# Reading a nanobody's interface with ferredoxin, mutation by mutation

The target is ferredoxin from Oxalobacteraceae.

Target sequence: MQATQLRDRFNQVEQCIDNAAQMCEMSSDVPDRLRTCLTELEQESDHAIQAAEQGQAQEQIRQCVSKLEKIGDRAMQACSQSDYIDVQLQNAVRQARKAISSLKQQLH

Starting nanobody, numbered sequentially along the chain: QLQLVESGGGLVQAGGSMRLSCAASGTISSYAMGWHRQAPGKQRELVAKIRRDITSYDDSVKGRFTISRDNTKNTVYLQMNSLKVEDTAVYYCAASVRILSGPLYWGQGTQVTVSS

Predicted starting complex, target first:
């Protein structure tokens, strides 16, 4: 994958994560577990984009995406373990996880 | 240290419009920028937030308020249309490193008063 395409893919992932984070902030009664996962997703997305812009090796990039995937999985699990989370927030988390999975498939 | 200065507040009749500006002393492009408001005796509440091109709004202002920014001028705007008496508050500009990290920098606020 070319560096320009990789950066575009990470920007796409970041947009999904930012959308979920904003919905989390605007929602009442968000479980601490989910809020923590979204905070971690923001932090790791920033880290991953910086690594991609610095031209780090493909193995480093795959490690960033694997970490994002693990956090996204925990966020999805937090959603399924609570029955009071706003549906729009749940959908935003699902879309962020889907974007991460798509990026991972493109990196092998 | 980022400094934020709000302007554009004042008195307006219900149904009217007003635009608030928030001038920053430095680059804002990497921050999540937001508008909060506090009516007397109430807690400060988030009204709108923008990071890059992603915006979000409190339900009470959706369809009436629009947040925007001009990174070349280091300025954030809040366009307020169809104003209601309950929109009366001190409006604060805030900057956060990330959306969920909470505000790091605050402006001093600008009063918006909506009369019937």
């Amino acid at each position: 994958m070319q560096a320009t395409q990789l950066r575009d893919r990470f920007n796409q992932v970041e947009q999904c994560i930012d959308n979920a984070a904003q919905m989390c902030e605007m929602s009442s009664d968000v479980p601490d577990r989910l809020r923590t996962c979204l905070t971690e997703l923001e932090q790791e997305s920033d880290h991953a984009i910086q690594a991609a812009e610095q031209g780090q090796a493909q193995e480093q990039i795959r490690q960033c995406v694997s970490k994002l995937e693990k956090i996204g999985d925990r966020a999805m699990q937090a959603c399924s373990q609570s029955d009071y989370i706003d549906v729009q927030l749940q959908n935003a988390v699902r879309q962020a996880r889907k974007a991460i999975s798509s990026l991972k498939q493109q990196l092998h | 240290q980022l400094q934020l200065v709000e302007s554009g507040g004042g008195l307006v009749q219900a149904g009217g419009s007003m635009r608030l500006s928030c001038a920053a002393s430095g680059t804002i492009s990497s921050y999540a920028m937001g508008w909060h408001r506090q009516a007397p005796g109430k807690q400060r509440e988030l009204v709108a937030k923008i990071r890059r091109d992603i915006t979000s709004y409190d339900d009470s202002v959706k369809g009436r308020f629009t947040i925007s920014r001009d990174n070349t001028k280091n300025t954030v705007y809040l366009q307020m249309n169809s104003l209601k008496v309950e929109d009366t508050a001190v409006y604060y500009c805030a900057a956060s490193v990330r959306i969920l990290s909470g505000p790091l920098y605050w402006g001093q606020g600008t009063q918006v008063t909506v009369s019937s």

All structures and binding outcomes here are computer predictions, not laboratory measurements.

## The arginines of CDR2 and CDR3

What happens when R98F puts an aromatic ring in the nanobody's CDR3 loop?

Result: The design underperforms in silico, so the starting nanobody remains the reference, the design on which the next mutations are made. Its Arg98 lies against the target's Glu42 and Gln43 and forms a salt bridge with Asp46. Phenylalanine keeps the packing but has no charge for the bridge. Elsewhere, binder Leu46 and Lys49 lose packing contacts while Arg52 and Ile54 gain partners, so the missing bridge may be only part of the cost.

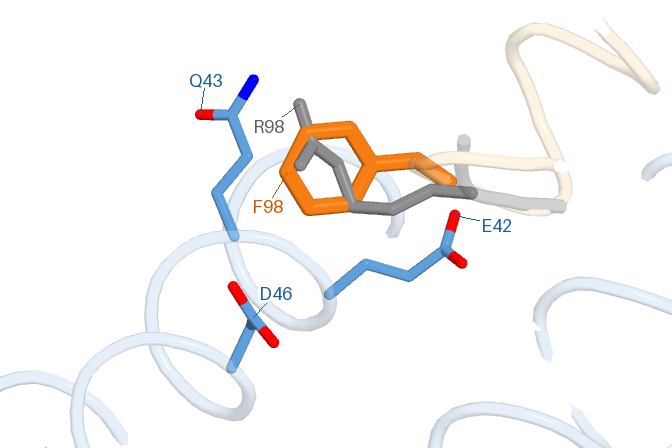
R98F beside target Glu42, Gln43 and Asp46, with the old side chain in gray, the new one in orange and target residues in blue. Here and below, any dashes link polar atoms that lie close in one sampled model; the text counts only contacts that most of the models share.

How does R52N, a shorter and neutral side chain in CDR2, compare?

Result: It is a poorer predicted binder than the reference. The nanobody's Arg52 rests against target Glu14 and pairs with its negative charge. Asparagine only grazes the target's Glu14 and Asp18, which suggests that it lacks the reach and charge to engage this acidic patch.

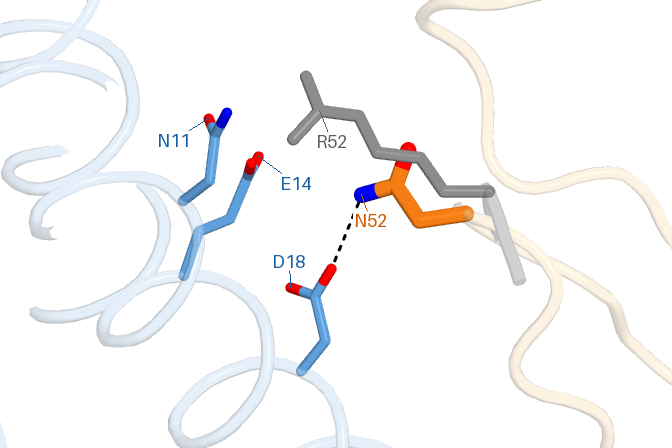
R52N with target Asn11, Glu14 and Asp18.

## Where the loops meet the target's helices

What does I99F+L100V do to the hydrophobic pair in CDR3?

Result: The combination is predicted to impair binding severely. In the reference, binder Ile99 contacts target Asp18, Ala21 and Gln22, while binder Leu100 nestles among target Ala21, Cys24, Glu25 and Leu38. Both also make backbone hydrogen bonds with target Glu42. With one enlarged and the other shortened, the nanobody cannot be placed reliably, and this design alone cannot say which mutation is responsible.

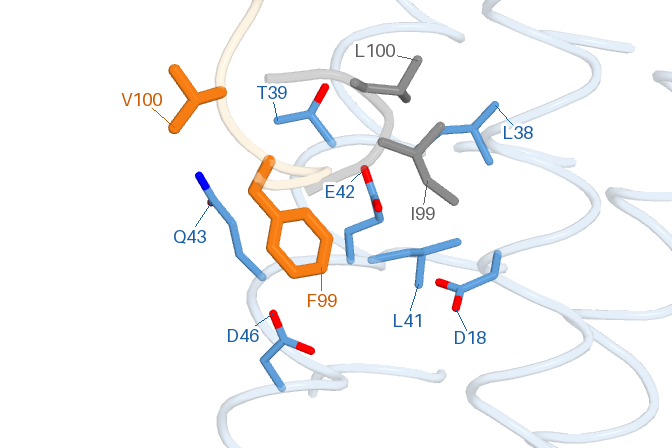
I99F+L100V laid onto the reference pose, near target residues including Asp18, Leu38 and Glu42.

Back in CDR2, how does glutamine fare in R52Q?

Result: This design falls far below the reference in silico. Glutamine is longer than asparagine but equally unable to replace the salt bridge from binder Arg52 to target Glu14. The modelled complex is too uncertain to explain why it does so much worse than the shorter amide.

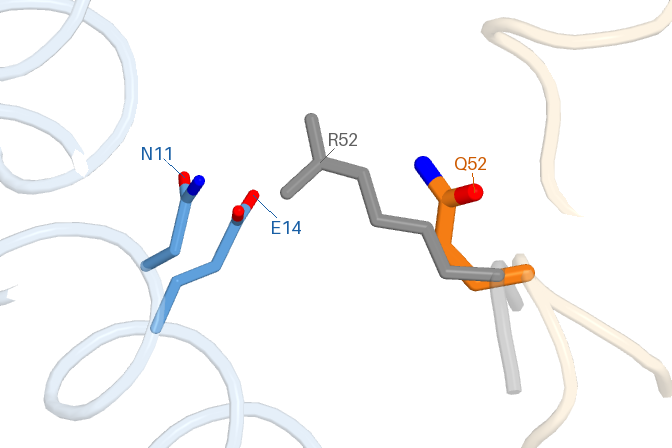
R52Q near target Asn11 and Glu14.

What is the effect of L100F, which swaps a branched CDR3 side chain for a ring?

Result: Predicted binding is greatly impaired, and no dependable binding orientation emerges. Phenylalanine is hydrophobic like leucine, but larger and flatter. The likely lesson is that the hollow lined by target Ala21, Cys24, Glu25 and Leu38 selects for shape as well as greasiness.

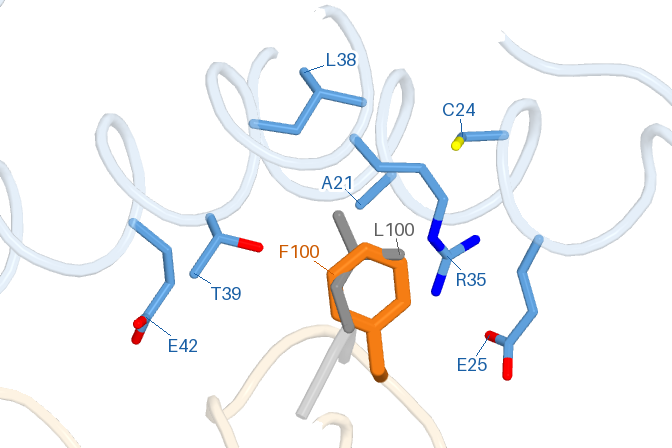
L100F among target residues including Ala21, Cys24, Glu25 and Leu38.

What if R98K exchanges one positive CDR3 residue for another?

Result: The lysine design is a much poorer predicted binder. Lysine could in principle inherit binder Arg98's salt bridge to target Asp46, though it lacks arginine's broad, flat end group. With no trustworthy placement to inspect, the cause stays open, but a positive charge here is evidently not sufficient.

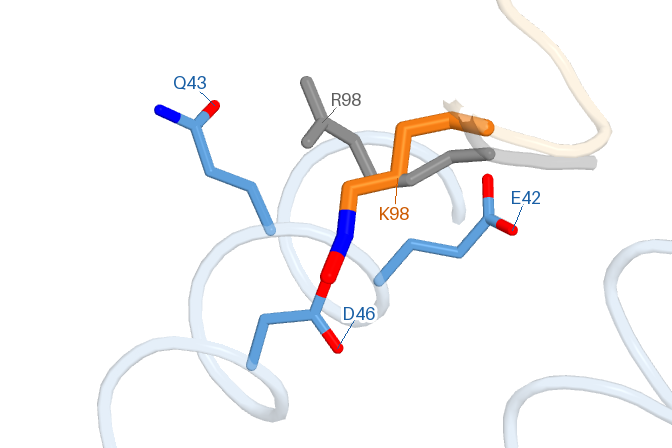
R98K next to target Glu42, Gln43 and Asp46.

How does CDR2 respond to the two aromatic residues of R52Y+S56W?

Result: The design underperforms badly in silico, leaving its position on the target unresolved. Tyrosine removes the charge that binder Arg52 offers target Glu14. Tryptophan replaces the nanobody's small Ser56, which hydrogen bonds with target Gln22 and sits against Met26. Lost charge and crowding are both plausible causes.

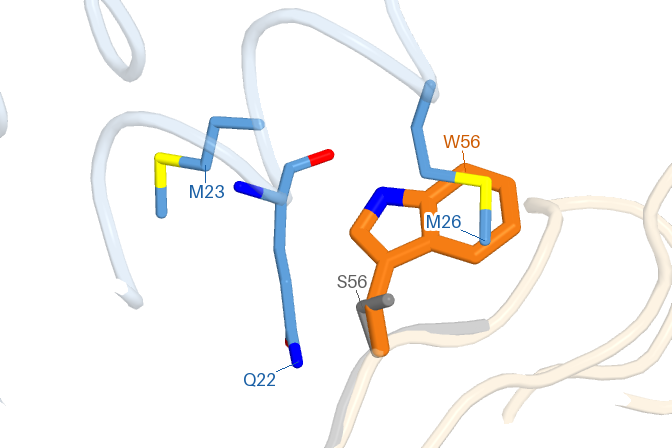
The S56W mutation laid onto the reference pose, with target Gln22, Met23 and Met26.

What does L100V do on its own?

Result: Valine alone is predicted to impair binding sharply, and its contacts cannot be assigned with confidence. One carbon shorter than leucine and branched closer to the backbone, it may fail to reach target Cys24 and Leu38. This mutation could account for the earlier I99F+L100V outcome, which leaves the effect of I99F unknown.

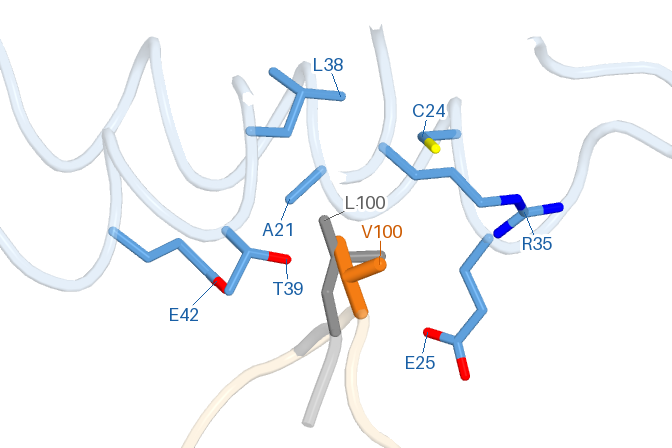
L100V with nearby target residues, including Ala21, Cys24, Leu38 and Glu42.

How does S56D+Y57M, at the end of CDR2, affect the design?

Result: It gives a far poorer predicted binder with no well-defined complex. In the reference, binder Ser56 hydrogen bonds with target Gln22, whereas binder Tyr57 only brushes target Met26. Aspartate brings a negative charge toward an already acidic surface, which may be unfavorable, although losing the tyrosine could matter too.

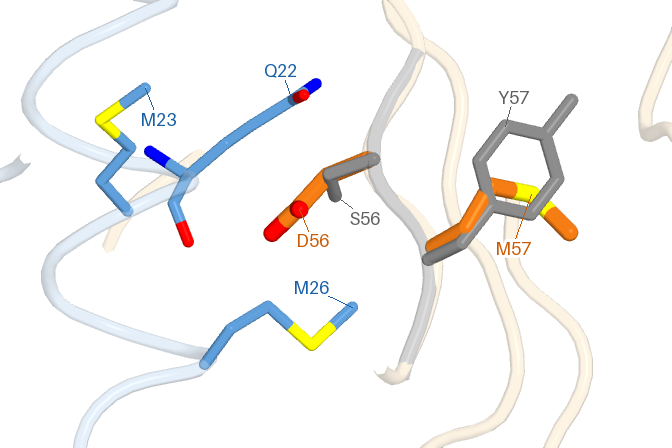
S56D+Y57M superimposed on the reference pose, beside target Gln22, Met23 and Met26.

What comes of L100Y, a ring with a polar tip in CDR3?

Result: Tyrosine underperforms leucine by a wide margin in silico. Its hydroxyl could offer a hydrogen bond, but no convincing arrangement replaces leucine's fit against target Ala21, Cys24 and Leu38. As with phenylalanine, the ring is probably a poor match for the space.

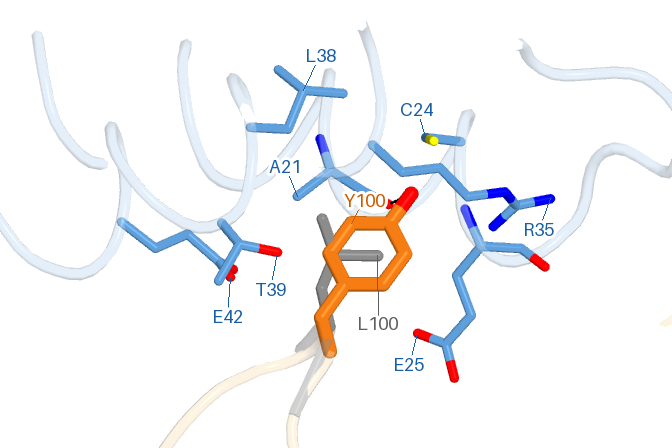
L100Y among target residues including Ala21, Cys24, Glu25 and Leu38.

And what happens when that tyrosine is paired with a CDR2 lysine, in R52K+L100Y?

Result: Predicted binding is again far worse than for the reference, and the docking is uncertain. Lysine preserves the charge that faces target Glu14, but the leucine that meets target Leu38 is gone. Since L100Y is so damaging alone, this design says little about lysine at binder position 52.

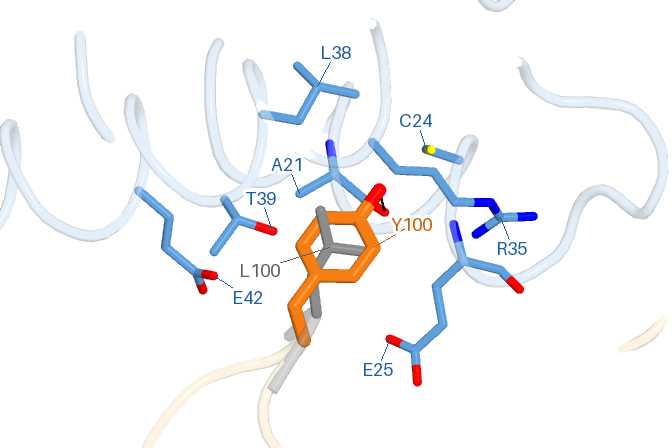
The L100Y mutation of R52K+L100Y, with target residues including Cys24, Glu25 and Leu38.

## CDR3 and the surface around target Glu42

What follows from R98G+I99N, which removes one CDR3 side chain and makes its neighbor polar?

Result: This design outperforms the reference in silico and takes its place. Binder Gly98 gives up the salt bridge to target Asp46 and hardly meets Glu42. Binder Asn99, however, keeps the backbone hydrogen bond with target Glu42 and adds hydrogen bonds to Asp18, Gln22 and Glu42, which isoleucine's side chain cannot make. In CDR2, Arg52 picks up a salt bridge to target Asp46, and binder Arg51 and Ile54 settle against target Asp18. An amide that both donates and accepts hydrogen bonds seems well suited to these polar surroundings, though neither mutation is tested alone.

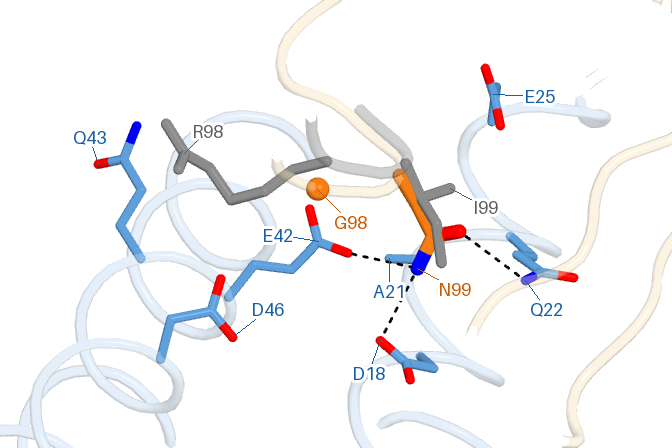
R98G+I99N with target residues including Asp18, Gln22, Glu42 and Asp46.

With Gly98 and Asn99 carried forward in the nanobody, what does L100E do?

Result: Glutamate makes this a much poorer predicted binder, without a credible bound structure. The reference's Leu100 touches target Ala21, Cys24, Glu25, Leu38 and Thr39. Putting a carboxylate there would probably mean stripping water from a charged group and holding it near the target's own Glu25 and Glu42.

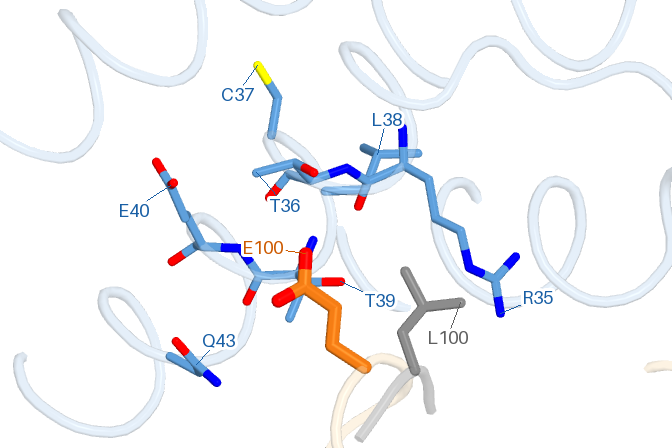
L100E laid onto the reference pose, near target residues including Arg35, Leu38 and Thr39.

Further along CDR3, what is the effect of G102P?

Result: The mutation is predicted to improve binding, and Pro102 joins the reference. Neither glycine nor proline makes a lasting contact with the target here, so contacts do not explain the gain. Proline restricts the backbone far more than glycine does, and it may help hold the loop in its binding shape.

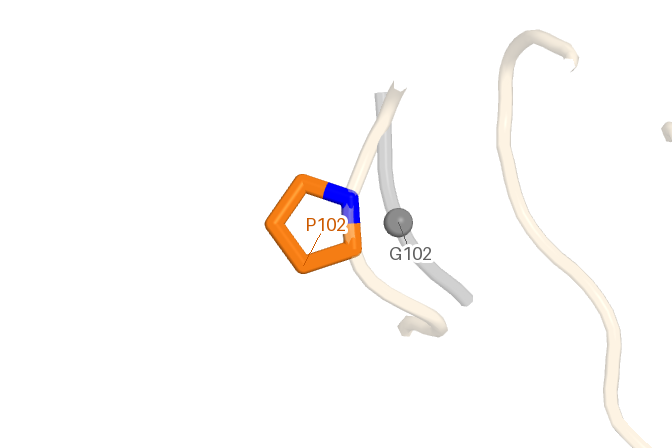
G102P in the nanobody, with no target residue close enough to be drawn.

How does G98F fare in a loop that now carries Asn99 and Pro102?

Result: The design is a better predicted binder and becomes the reference. Where glycine only skims target Glu42, the ring lies across Glu42, Gln43 and Asp46. Binder Lys49 also gains contact with target Gln22. The added packing appears to outweigh the loss of salt bridges from binder Arg51 to target Glu42 and Asp46, and from binder Arg52 to target Asp46.

Phenylalanine at this position underperforms in the first design, but there it replaces arginine in a different loop sequence. A residue's value depends on what it replaces, and possibly on its neighbors.

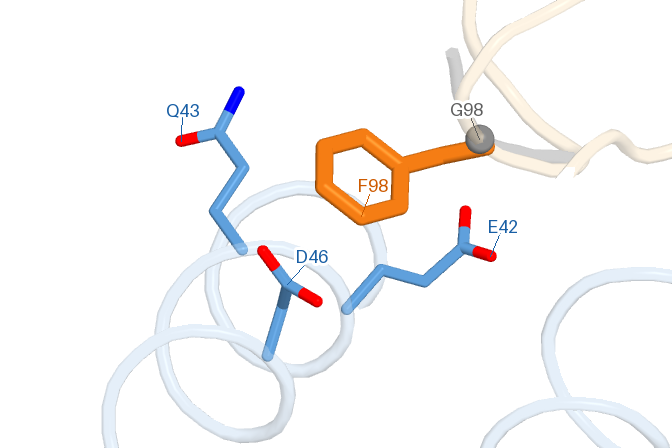
G98F beside target Glu42, Gln43 and Asp46.

What happens when F98P+L100S brings proline and serine into CDR3?

Result: The pair underperforms heavily in silico, and the nanobody has no reliable placement. Proline removes the ring that covers target Glu42, Gln43 and Asp46 and constrains the backbone, while serine is too small to reproduce leucine's hydrophobic contacts. The other substitutions of binder Leu100 make serine a suspect, but proline may contribute.

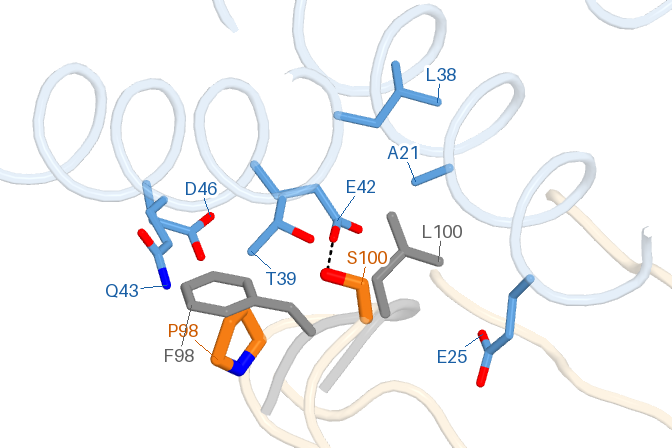
F98P+L100S with target residues including Ala21, Leu38, Glu42 and Asp46.

## Binder position 54 and the helix it faces

How do the larger aromatics of I54Y+F98W, in CDR2 and CDR3, compare with the reference?

Result: Together they are predicted to impair binding greatly. Binder Ile54 lies along target Gln15, Asp18, Asn19 and Gln22; tyrosine loses Gln15 but adds a hydrogen bond to Asn19. Tryptophan retains phenylalanine's partners and adds a hydrogen bond to target Asp46, while binder Lys49 loses contact with target Gln22. These modest changes do not explain so large a drop, but they show that extra hydrogen bonds need not make a better design.

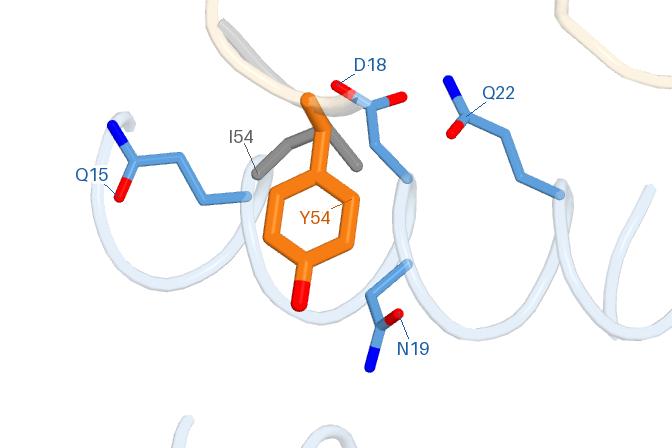
The I54Y mutation beside target Gln15, Asp18, Asn19 and Gln22.

What does the same tyrosine do alongside a CDR2 glycine, in R52G+I54Y?

Result: This is a far poorer predicted binder, and the reference stands. The nanobody shifts on the target, and neither new residue holds a steady contact. Binder Arg52's salt bridges to target Glu14 and Asp18 disappear, as do packing contacts made by binder Lys49 and Arg51 and the backbone hydrogen bond between binder Ser56 and target Gln22. Losing a charged anchor may unseat CDR2, though the tyrosine's share cannot be separated.

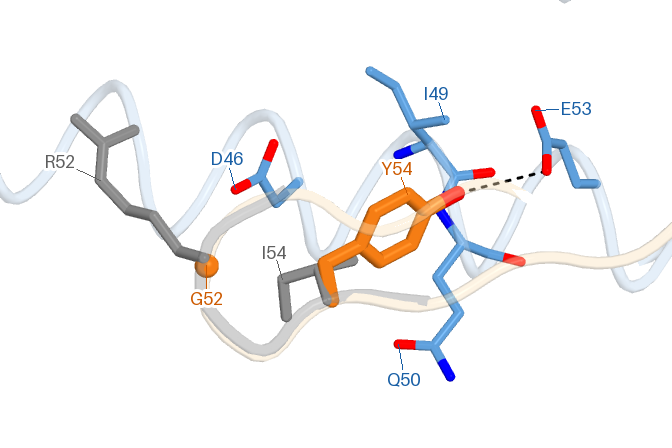
R52G+I54Y with the reference nanobody laid onto the new pose, near target Asp46, Ile49, Gln50 and Glu53.

## The whole interface

The best design carries R98F+I99N+G102P relative to the starting nanobody. It far outperforms that start in silico, and its interface is predicted with confidence.

Final sequence: QLQLVESGGGLVQAGGSMRLSCAASGTISSYAMGWHRQAPGKQRELVAKIRRDITSYDDSVKGRFTISRDNTKNTVYLQMNSLKVEDTAVYYCAASVFNLSPPLYWGQGTQVTVSS

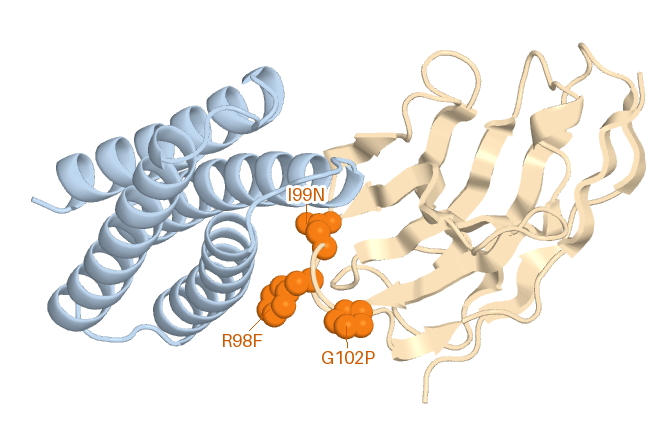
The final complex, with the target in pale blue, the nanobody in pale orange and the side chains that differ from the start as orange spheres.

On this helical, largely acidic surface, the predictions favor a closely fitted hydrophobic anchor surrounded by polar partners. The anchor is binder Leu100, set among target Ala21, Cys24, Glu25 and Leu38. Beside it, the favored CDR3 has asparagine at 99 to hydrogen bond with target Asp18, Gln22 and Glu42, and proline at 102, perhaps to stiffen the loop. In that setting, phenylalanine at binder position 98 is preferred to glycine.

In CDR2, the predictions favor keeping Arg52 opposite target Glu14 and Asp18. Binder Arg51 pairs with the same acids and binder Lys49 with target Glu25, while framework Leu46 rests on target Glu25 and Met26, though none of these three is varied. The nanobody's aliphatic Ile54 and small, polar Ser56 hold target Gln22, and they are changed only in double mutants, all of which fare poorly.

The predictions argue most clearly against replacing binder Leu100 with anything shorter, aromatic or acidic, and against neutralizing binder Arg52. Lysine at 98 is strongly disfavored in the starting loop. More tentatively, they discourage bulky rings at binder positions 54 and 56 and a negative charge at 56.